# Editing a nanobody against a bacterial SnoaL-like protein

A valine near the end of the target chain offers a binder two things at once: a greasy side chain to lean on and a stretch of strand backbone to pair with. It belongs to a bacterial SnoaL-like domain-containing protein, and the binder here is a 120-residue nanobody. All the structures and outcomes below come from computational prediction and assessment of the interface, with nothing measured in the lab.

The target sequence: MSVVDIEAFNADWLKAWSDKDTERLVSFYSEDTVYMDPQTAGGLKGRGALRTYLQGLFGATPEMVYVPEAVWVIEGGFCGRWICTVGPDGAGGKLRGFDLVLLKDGEITHNEVYVHQLPA

The starting nanobody: QVQLVESGGGLVQPGGSLRLSCAASGFTISDYFMSWVRQAPGEGFEWVSSIFKDGDTFDGDSAKGRFTTSRDDAKNTLYLQMSNLQPEDTGVYYCATLISDEYGNAYLSWGQGTQVTVSS

In silico complex, binder last:
């Protein structure tokens, strides 16, 4: 995929995170995907586990808005860095996140997430 | 070690009141965006209320007008004052925050919860 195609994919994917649209977000992932973030360090395997996790996460959090910051194309996918603002007008602070995303046939087969809390 | 311990739940009649506490250790709660989250039996998590570092609060629709979140910085304790409780408020209540580890990874931390039961 070209850099432009990856940037478009990343923006669309992060919008699903911001919208808390569980079904749309899960549709980016393959059936056998592996997903890891700080809350799931042992990893989640498969769309079903990911769907259940996202339903819980999206229900348990206030407004979260993810904005792309940078994308690096790699063999088999990309790395992306984003800023997330928490709460109305970002009053809850900011997070900076970094994702490793591996793709096959346009679907995410491996997603690994690291998150930093930015100073207020 | 970061630890959150919820307490103060119990059985109340409709229209009753409860005050929940969340004792925090291993971090200073006034440095963090803190939230109350609940889960009814057989349902997903529902965000209830949050408090910002400056002490301002933001409430979910279910809490608006009935619940008040506050913080006692000297006791490092978060509170949820609930009034006019109804059967729909039955569930396990958790306090939650995003905590950074020594490598800067942020993760959602919460306690074991405290049970609130509203029944006649």
């Amino acid at each position: 995929m070209s850099v432009v195609d990856i940037e478009a994919f990343n923006a669309d994917w992060l919008k699903a995170w911001s919208d808390k649209d569980t079904e749309r977000l899960v549709s980016f992932y393959s059936e056998d995907t592996v997903y890891m973030d700080p809350q799931t360090a042992g990893g989640l395997k498969g769309r079903g586990a990911l769907r259940t996790y996202l339903q819980g996460l999206f229900g348990a959090t206030p407004e979260m808005v993810y904005v792309p910051e940078a994308v690096w194309v790699i063999e088999g996918g990309f790395c992306g860095r984003w800023i997330c603002t928490v709460g109305p007008d970002g009053a809850g602070g900011k997070l900076r996140g970094f994702d490793l995303v591996l793709l096959k046939d346009g679907e995410i087969t491996h997603n690994e997430v690291y998150v930093h809390q930015l100073p207020a | 070690q970061v630890q959150l311990v919820e307490s103060g739940g119990g059985l109340v009649q409709p229209g009753g009141s409860l005050r929940l506490s969340c004792a925090a250790s291993g971090f200073t709660i006034s440095d963090y965006f803190m939230s109350w989250v609940r889960q009814a039996p057989g349902e997903g998590f529902e965000w209830v209320s949050s408090i910002f570092k400056d002490g301002d609060t933001f409430d979910g629709d279910s809490a608006k007008g009935r619940f008040t979140t506050s913080r006692d910085d000297a006791k490092n304790t978060l509170y949820l004052q609930m009034s006019n409780l109804q059967p729909e408020d039955t569930g396990v209540y958790y306090c939650a925050t995003l905590i950074s580890d020594e490598y800067g990874n942020a993760y959602l931390s919460w306690g074991q919860g405290t049970q609130v039961t509203v029944s006649s």

Residues are numbered sequentially along each chain, without an antibody numbering scheme. That valine is the target's Val115, and in the starting model it shares a backbone hydrogen bond with Ala106 in the nanobody's CDR3 loop. Nearby, the binder's Tyr107 and Leu108 meet the target's Pro38 and Gln39. The framework residues Val37, Phe45 and Trp47 cover the target from Gly56 to Pro62, while Phe33 in CDR1 and Phe52 and Phe58 in CDR2 reach the region from Val86 to Gly92.

Every edit is made in the nanobody, and each trial is compared with the parent sequence, meaning the best design up to that point.

1. What does Tyr107His do in CDR3? Predicted binding is greatly improved. The tyrosine rests against the target's Pro38, and the histidine does the same, so the contacts alone do not explain the gain. Both have flat rings that can lie against a proline, and the smaller, more polar imidazole may simply fit this loop more comfortably. His107 becomes part of the parent sequence.

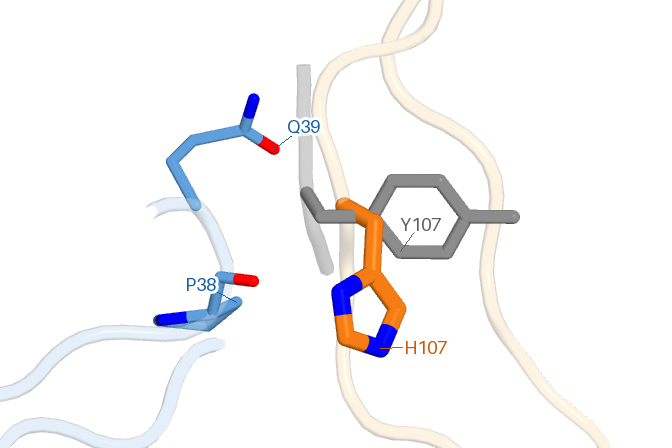
Tyr107His beside the target's Pro38 and Gln39, with the old side chain in gray, the new one in orange and target residues in blue. In every panel, a dashed line is a polar contact in that particular model; only those that persist from model to model count as bonds in the text.

2. How does Phe58Tyr fare in CDR2? The variant is predicted to bind far more weakly. Phe58 lies against the target's Pro88 and Ala91, both nonpolar, whereas the tyrosine version cannot be placed reliably on the target. The only addition is a hydroxyl group, which suggests that this spot has little tolerance for a polar tip. The parent sequence keeps its phenylalanine.

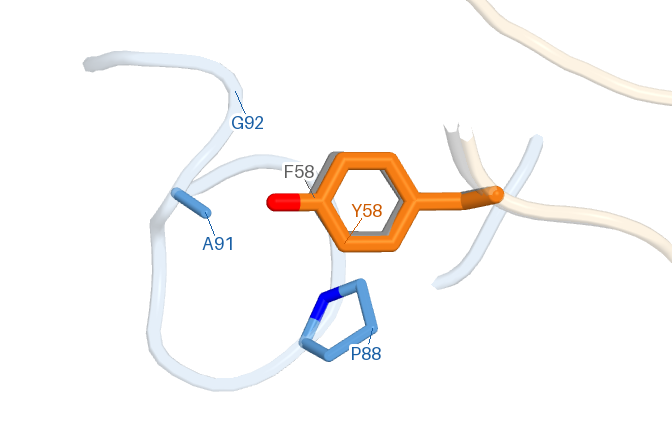
Phe58Tyr, overlaid on the earlier design's pose, with the target's Pro88, Ala91 and Gly92.

3. What comes of Gly104Leu in CDR3? The modelled interface deteriorates sharply. Gly104 only grazes the target's Val115 and His116, and with leucine there is no dependable binding pose. Glycine can adopt backbone angles that other residues find costly, so its job may be to shape the loop leading into Ala106. The edit is dropped.

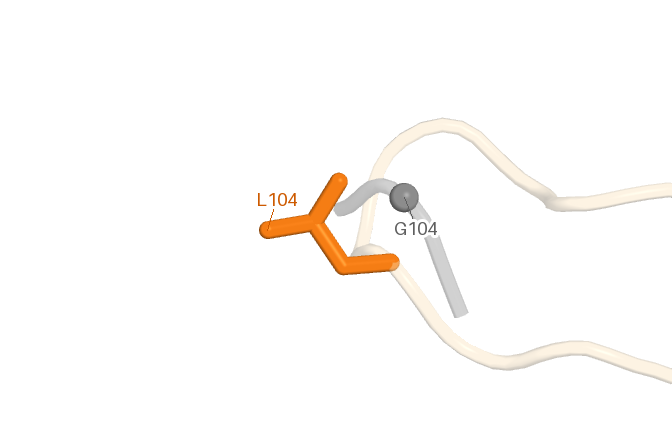
Gly104Leu, overlaid on the earlier design's pose, with no target residue near enough to be drawn.

4. And Ser100Gln, earlier in the same loop? Predicted binding is greatly reduced. The serine makes only glancing contact with the target's Gln117. A glutamine could in principle reach farther and form hydrogen bonds, but the prediction yields no trustworthy arrangement of the two proteins. The longer side chain may crowd the loop, though there are no contacts to confirm it. Ser100 stays.

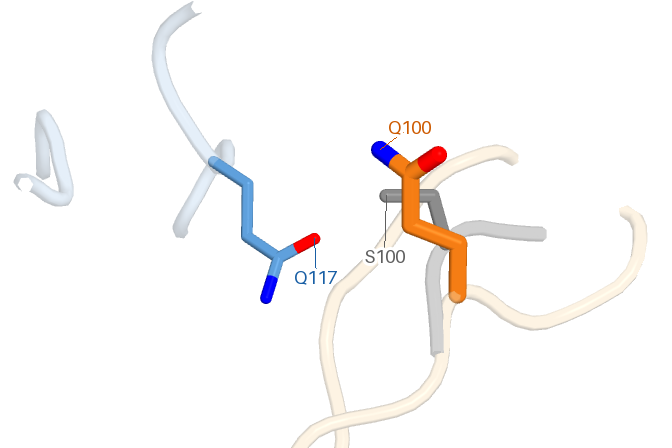
Ser100Gln next to the target's Gln117.

5. What happens when Leu98Asn/Asn105Lys changes two CDR3 positions together? This design is expected to bind much more weakly. In the parent sequence, Leu98 touches the target's Leu95 and Asn105 touches its Pro38; the variant has no well-defined pose. One edit removes a hydrophobic partner for a leucine, and the other brings a positive charge next to a proline. Either could be responsible, and neither is kept.

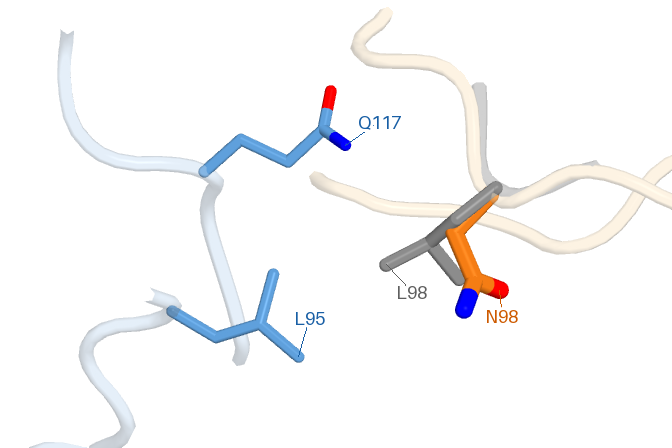
Leu98Asn, overlaid on the earlier design's pose, with the target's Leu95 and Gln117.

6. What is the effect of Ser50Glu in CDR2? Predicted binding falls a long way. Ser50 just brushes the target's Pro62, which is also contacted by the binder's Phe33 and Trp47. The glutamate variant cannot be positioned with confidence. A carboxylate among these rings would probably lose contact with water and find no opposite charge to compensate. The serine is retained.

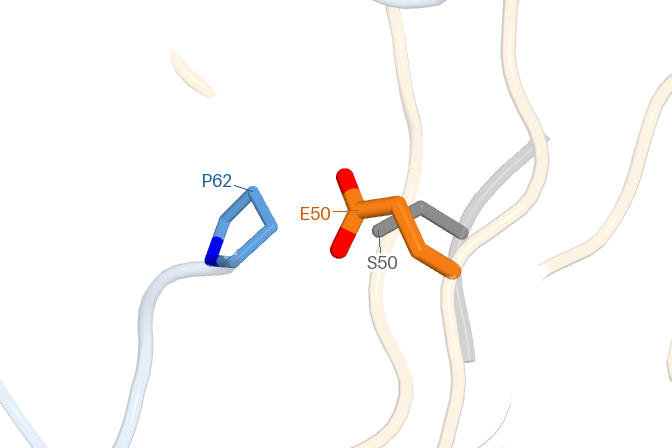
Ser50Glu beside the target's Pro62.

7. Where does Leu98Trp/Asn105Gln lead? The modelled interface improves. Trp98 keeps the leucine's contact with the target's Leu95, adds Met64, and hydrogen-bonds through its own backbone to Gln117. Gln105 keeps the asparagine's contact with the target's Pro38, adds Tyr114, and forms a hydrogen bond to the backbone of Val115. A broad indole suits methionine and leucine neighbours, and one extra methylene plausibly brings the amide within reach of the strand. The gain belongs to the pair, and both edits join His107 in the parent sequence.

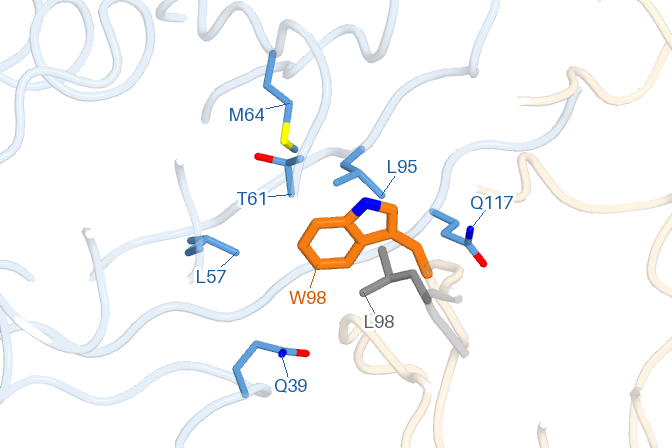
Leu98Trp among the target's Gln39, Leu57, Thr61, Met64, Leu95 and Gln117.

8. How does the updated parent sequence respond to Ser50Asp? It is predicted to bind far more weakly. The serine's light touch on the target's Pro62 again gives way to a complex with no reliable pose. Aspartate is shorter than glutamate but carries the same charge, so the two results together suggest that an acid is unwelcome here, although extra bulk may also matter. Ser50 remains.

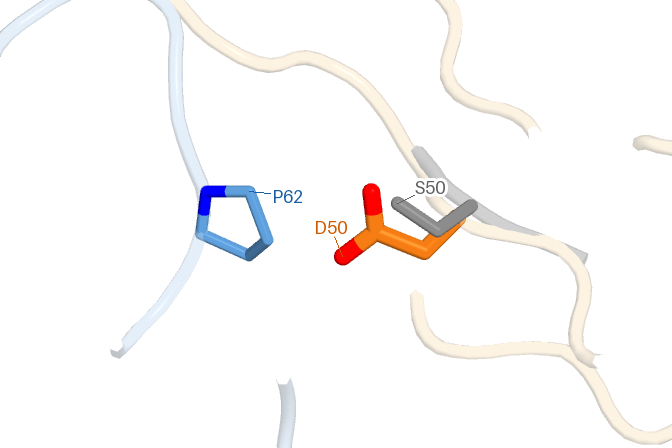
Ser50Asp, overlaid on the earlier design's pose, next to the target's Pro62.

9. What does Phe52Tyr do in CDR2? Predicted binding is essentially unchanged. Phe52 contacts the target's Pro88, Ala91 and Gly92, while the tyrosine keeps only Ala91. Elsewhere, the binder's Ala106 picks up a contact with the target's Gln117. Giving up part of the ring's footprint at no clear cost suggests that this packing contributes little. With nothing gained overall, the edit is not carried forward.

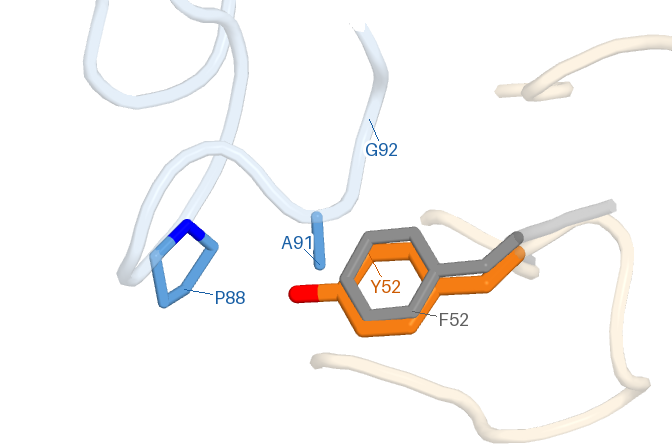
Phe52Tyr with the target's Pro88, Ala91 and Gly92.

10. What about Phe58Leu/Leu108Phe, one edit in CDR2 and one in CDR3? The modelled interface holds about level. Leu58 sits on the target's Pro88 just as the phenylalanine does. Phe108 lies against the target's Gln39 and Thr61, but the backbone hydrogen bond from Leu108 to Gln39 is gone, and a new one appears between the binder's Ser100 and the target's Gln117. Both positions seem able to take another hydrophobic residue, although opposing effects could be cancelling. The parent sequence stays as it is.

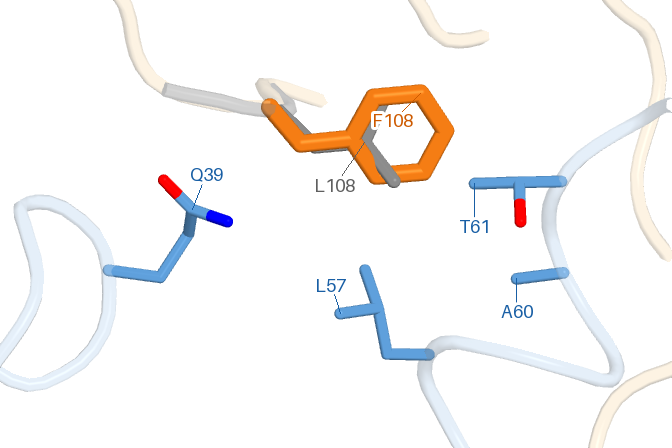
Leu108Phe near the target's Gln39, Leu57, Ala60 and Thr61.

11. How does Phe58Glu compare? Predicted binding is much reduced. The glutamate still reaches the target's Pro88, and new contacts even appear elsewhere: the binder's Phe52 with the target's Gly87, and its Trp98 and Leu108 with Gln39. Touching a residue is not the same as suiting it, however, and a proline ring offers a charge nothing to pair with. Taken with the tyrosine and leucine results, this points to a preference for a wholly nonpolar side chain at 58. The edit is discarded.

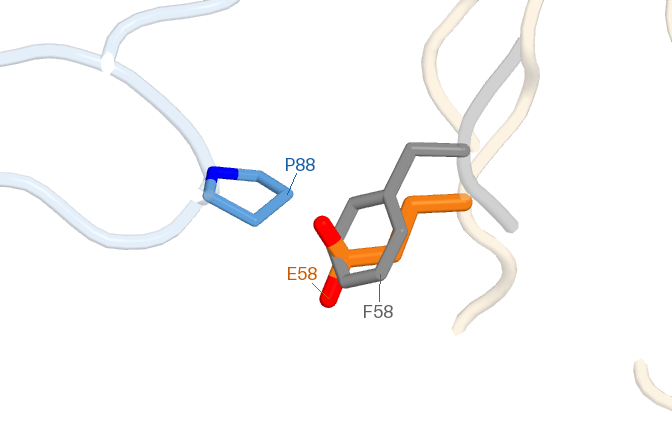
Phe58Glu against the target's Pro88.

12. What follows from Gln105Val in CDR3? The nanobody is predicted to bind more weakly. Valine keeps the contact with the target's Pro38 but loses Tyr114 and the hydrogen bond to the Val115 backbone. Other binder residues make new contacts without covering the loss: Trp98 meets the target's Thr61, Leu108 rests on Gln39, and His107 hydrogen-bonds to the Pro38 backbone. As a single edit, this is evidence that glutamine's reach and amide group matter. Gln105 is kept.

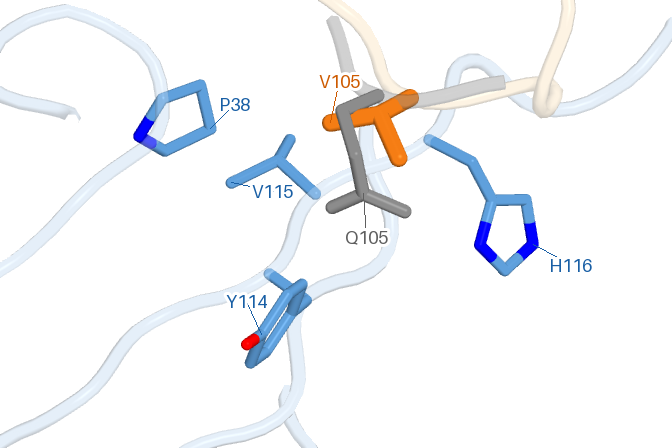
Gln105Val with the target's Pro38, Tyr114, Val115 and His116.

13. What is the result of Ser100Gly/Ala106Ser, both in CDR3? The modelled interface deteriorates badly. Ser106 preserves the alanine's backbone pairing with the target's Val115 and its contacts with Val115 and His116, and adds a hydrogen bond to the Gln117 backbone. Gly100 loses the serine's faint contact with Gln117 and makes no lasting one of its own. These small changes do not account for so large a drop. Glycine may loosen the loop, or the new hydroxyl may be costly to bury, and the trial cannot separate the two. Neither edit is adopted.

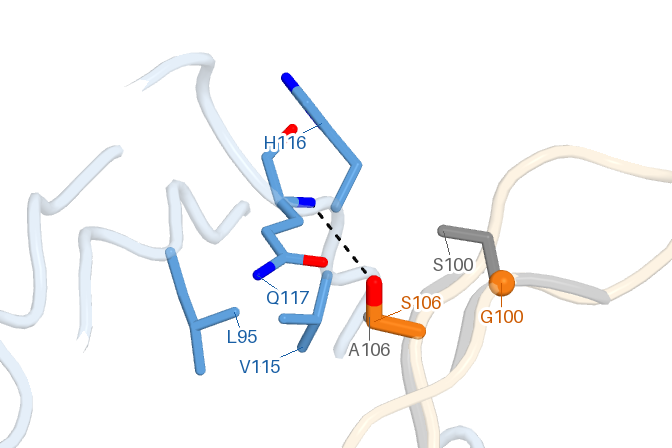
Ala106Ser and Ser100Gly with the target's Leu95, Val115, His116 and Gln117.

14. How does Leu108Arg play out in CDR3? Predicted binding drops steeply. Leu108 hydrogen-bonds through its backbone to the target's Gln39. Arginine has the same backbone atoms, yet the variant finds no convincing pose. Since phenylalanine is accommodated here in trial 10, the charge is a likelier culprit than bulk alone. Leucine stays in the parent sequence.

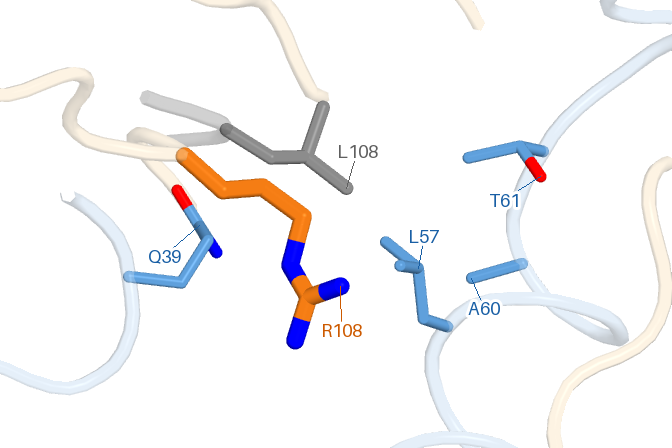
Leu108Arg, overlaid on the earlier design's pose, near the target's Gln39, Leu57, Ala60 and Thr61.

15. What does Gly104Ser/Ala106Gly do to CDR3? The variant is expected to bind much more weakly. In the parent sequence, Gly104 skims the target's Val115 and His116, while Ala106 packs against both and pairs with the Val115 backbone. After the edits, the pose is too uncertain to read. Losing Gly104 may distort the loop, as proposed for trial 3, and removing the alanine's methyl group may cost both packing and rigidity. Both edits are set aside.

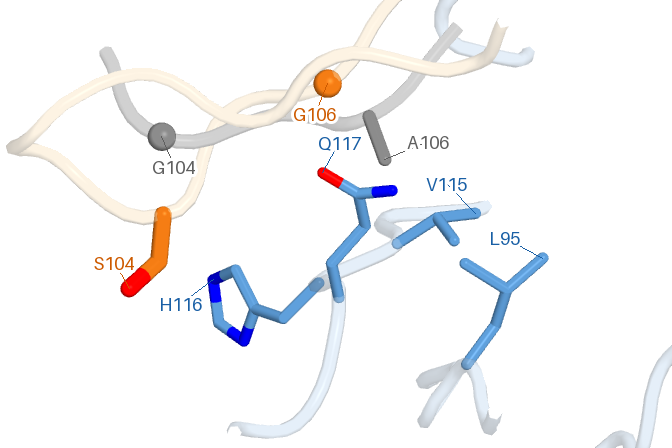
Ala106Gly and Gly104Ser, overlaid on the earlier design's pose, with the target's Leu95, Val115, His116 and Gln117.

16. What happens with Phe52Asn in CDR2? The nanobody is predicted to bind more tightly. The phenylalanine's contacts with the target's Pro88, Ala91 and Gly92 shrink to a slight touch of Ala91, while the binder's Phe33 and Phe58 each gain a contact with that alanine. A smaller residue may let these neighbouring rings settle closer, which would also fit the lack of benefit from the bulky tyrosine. Asn52 is carried forward.

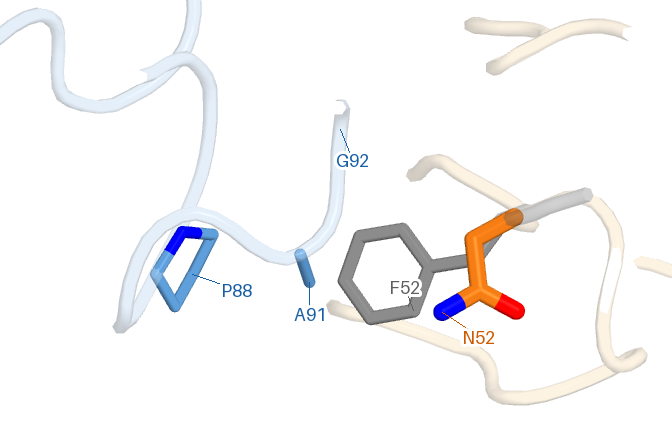
Phe52Asn with the target's Pro88, Ala91 and Gly92.

The best design overall comes from trial 16 and carries Phe52Asn/Leu98Trp/Asn105Gln/Tyr107His. Its predicted binding is greatly improved over the start, and its interface is modelled with confidence.

The final nanobody: QVQLVESGGGLVQPGGSLRLSCAASGFTISDYFMSWVRQAPGEGFEWVSSINKDGDTFDGDSAKGRFTTSRDDAKNTLYLQMSNLQPEDTGVYYCATWISDEYGQAHLSWGQGTQVTVSS

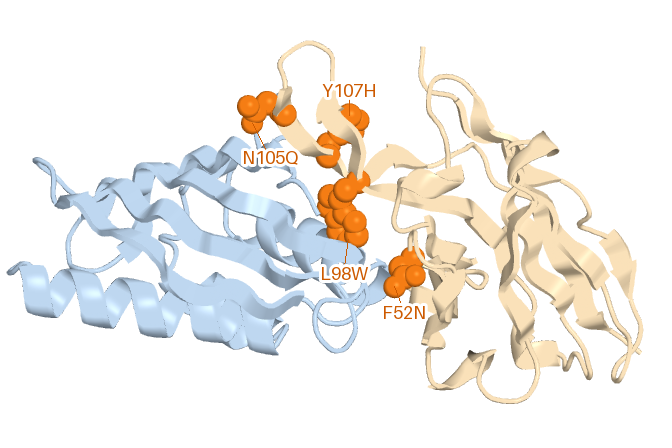
The whole final complex, with the target in pale blue, the binder in pale orange and the side chains that differ from the start as orange spheres.

So what does this target want from a binder? The predictions favor a CDR3 that engages the target's Val115 strand and Pro38 loop together. Ala106 supplies the backbone pairing, Gln105 reaches Tyr114 and hydrogen-bonds to Val115, and a compact histidine ring at 107 lies against Pro38 and Gln39. An uncharged, hydrophobic residue suits 108, next to Gln39. Tryptophan at 98, introduced together with Gln105, spans the target's Thr61, Met64, Val86 and Leu95 in the final model.

Outside CDR3, the models favor a nonpolar side chain at 58 against the target's Pro88 and Ala91, with the smaller asparagine at 52. The binder's Phe33 covers the target's Pro62, Val86, Ala91 and Gly92. Its framework residues Val37, Phe45, Trp47 and Trp110 line the target from Gly56 to Pro62, with Trp47 pairing its backbone with Gly59. These five binder positions are never edited, so their importance is inferred from contacts alone.

The predictions disfavor acids at binder position 50, a hydroxyl or acid at 58, valine at 105 and arginine at 108. They also favor leaving Ser100, Gly104 and Ala106 alone, since every variant that alters one of them, singly or in a pair, is predicted to bind far more weakly. Ser50, Ser100 and Gly104 hardly contact the target, and their results suggest that a light contact should not be mistaken for spare room.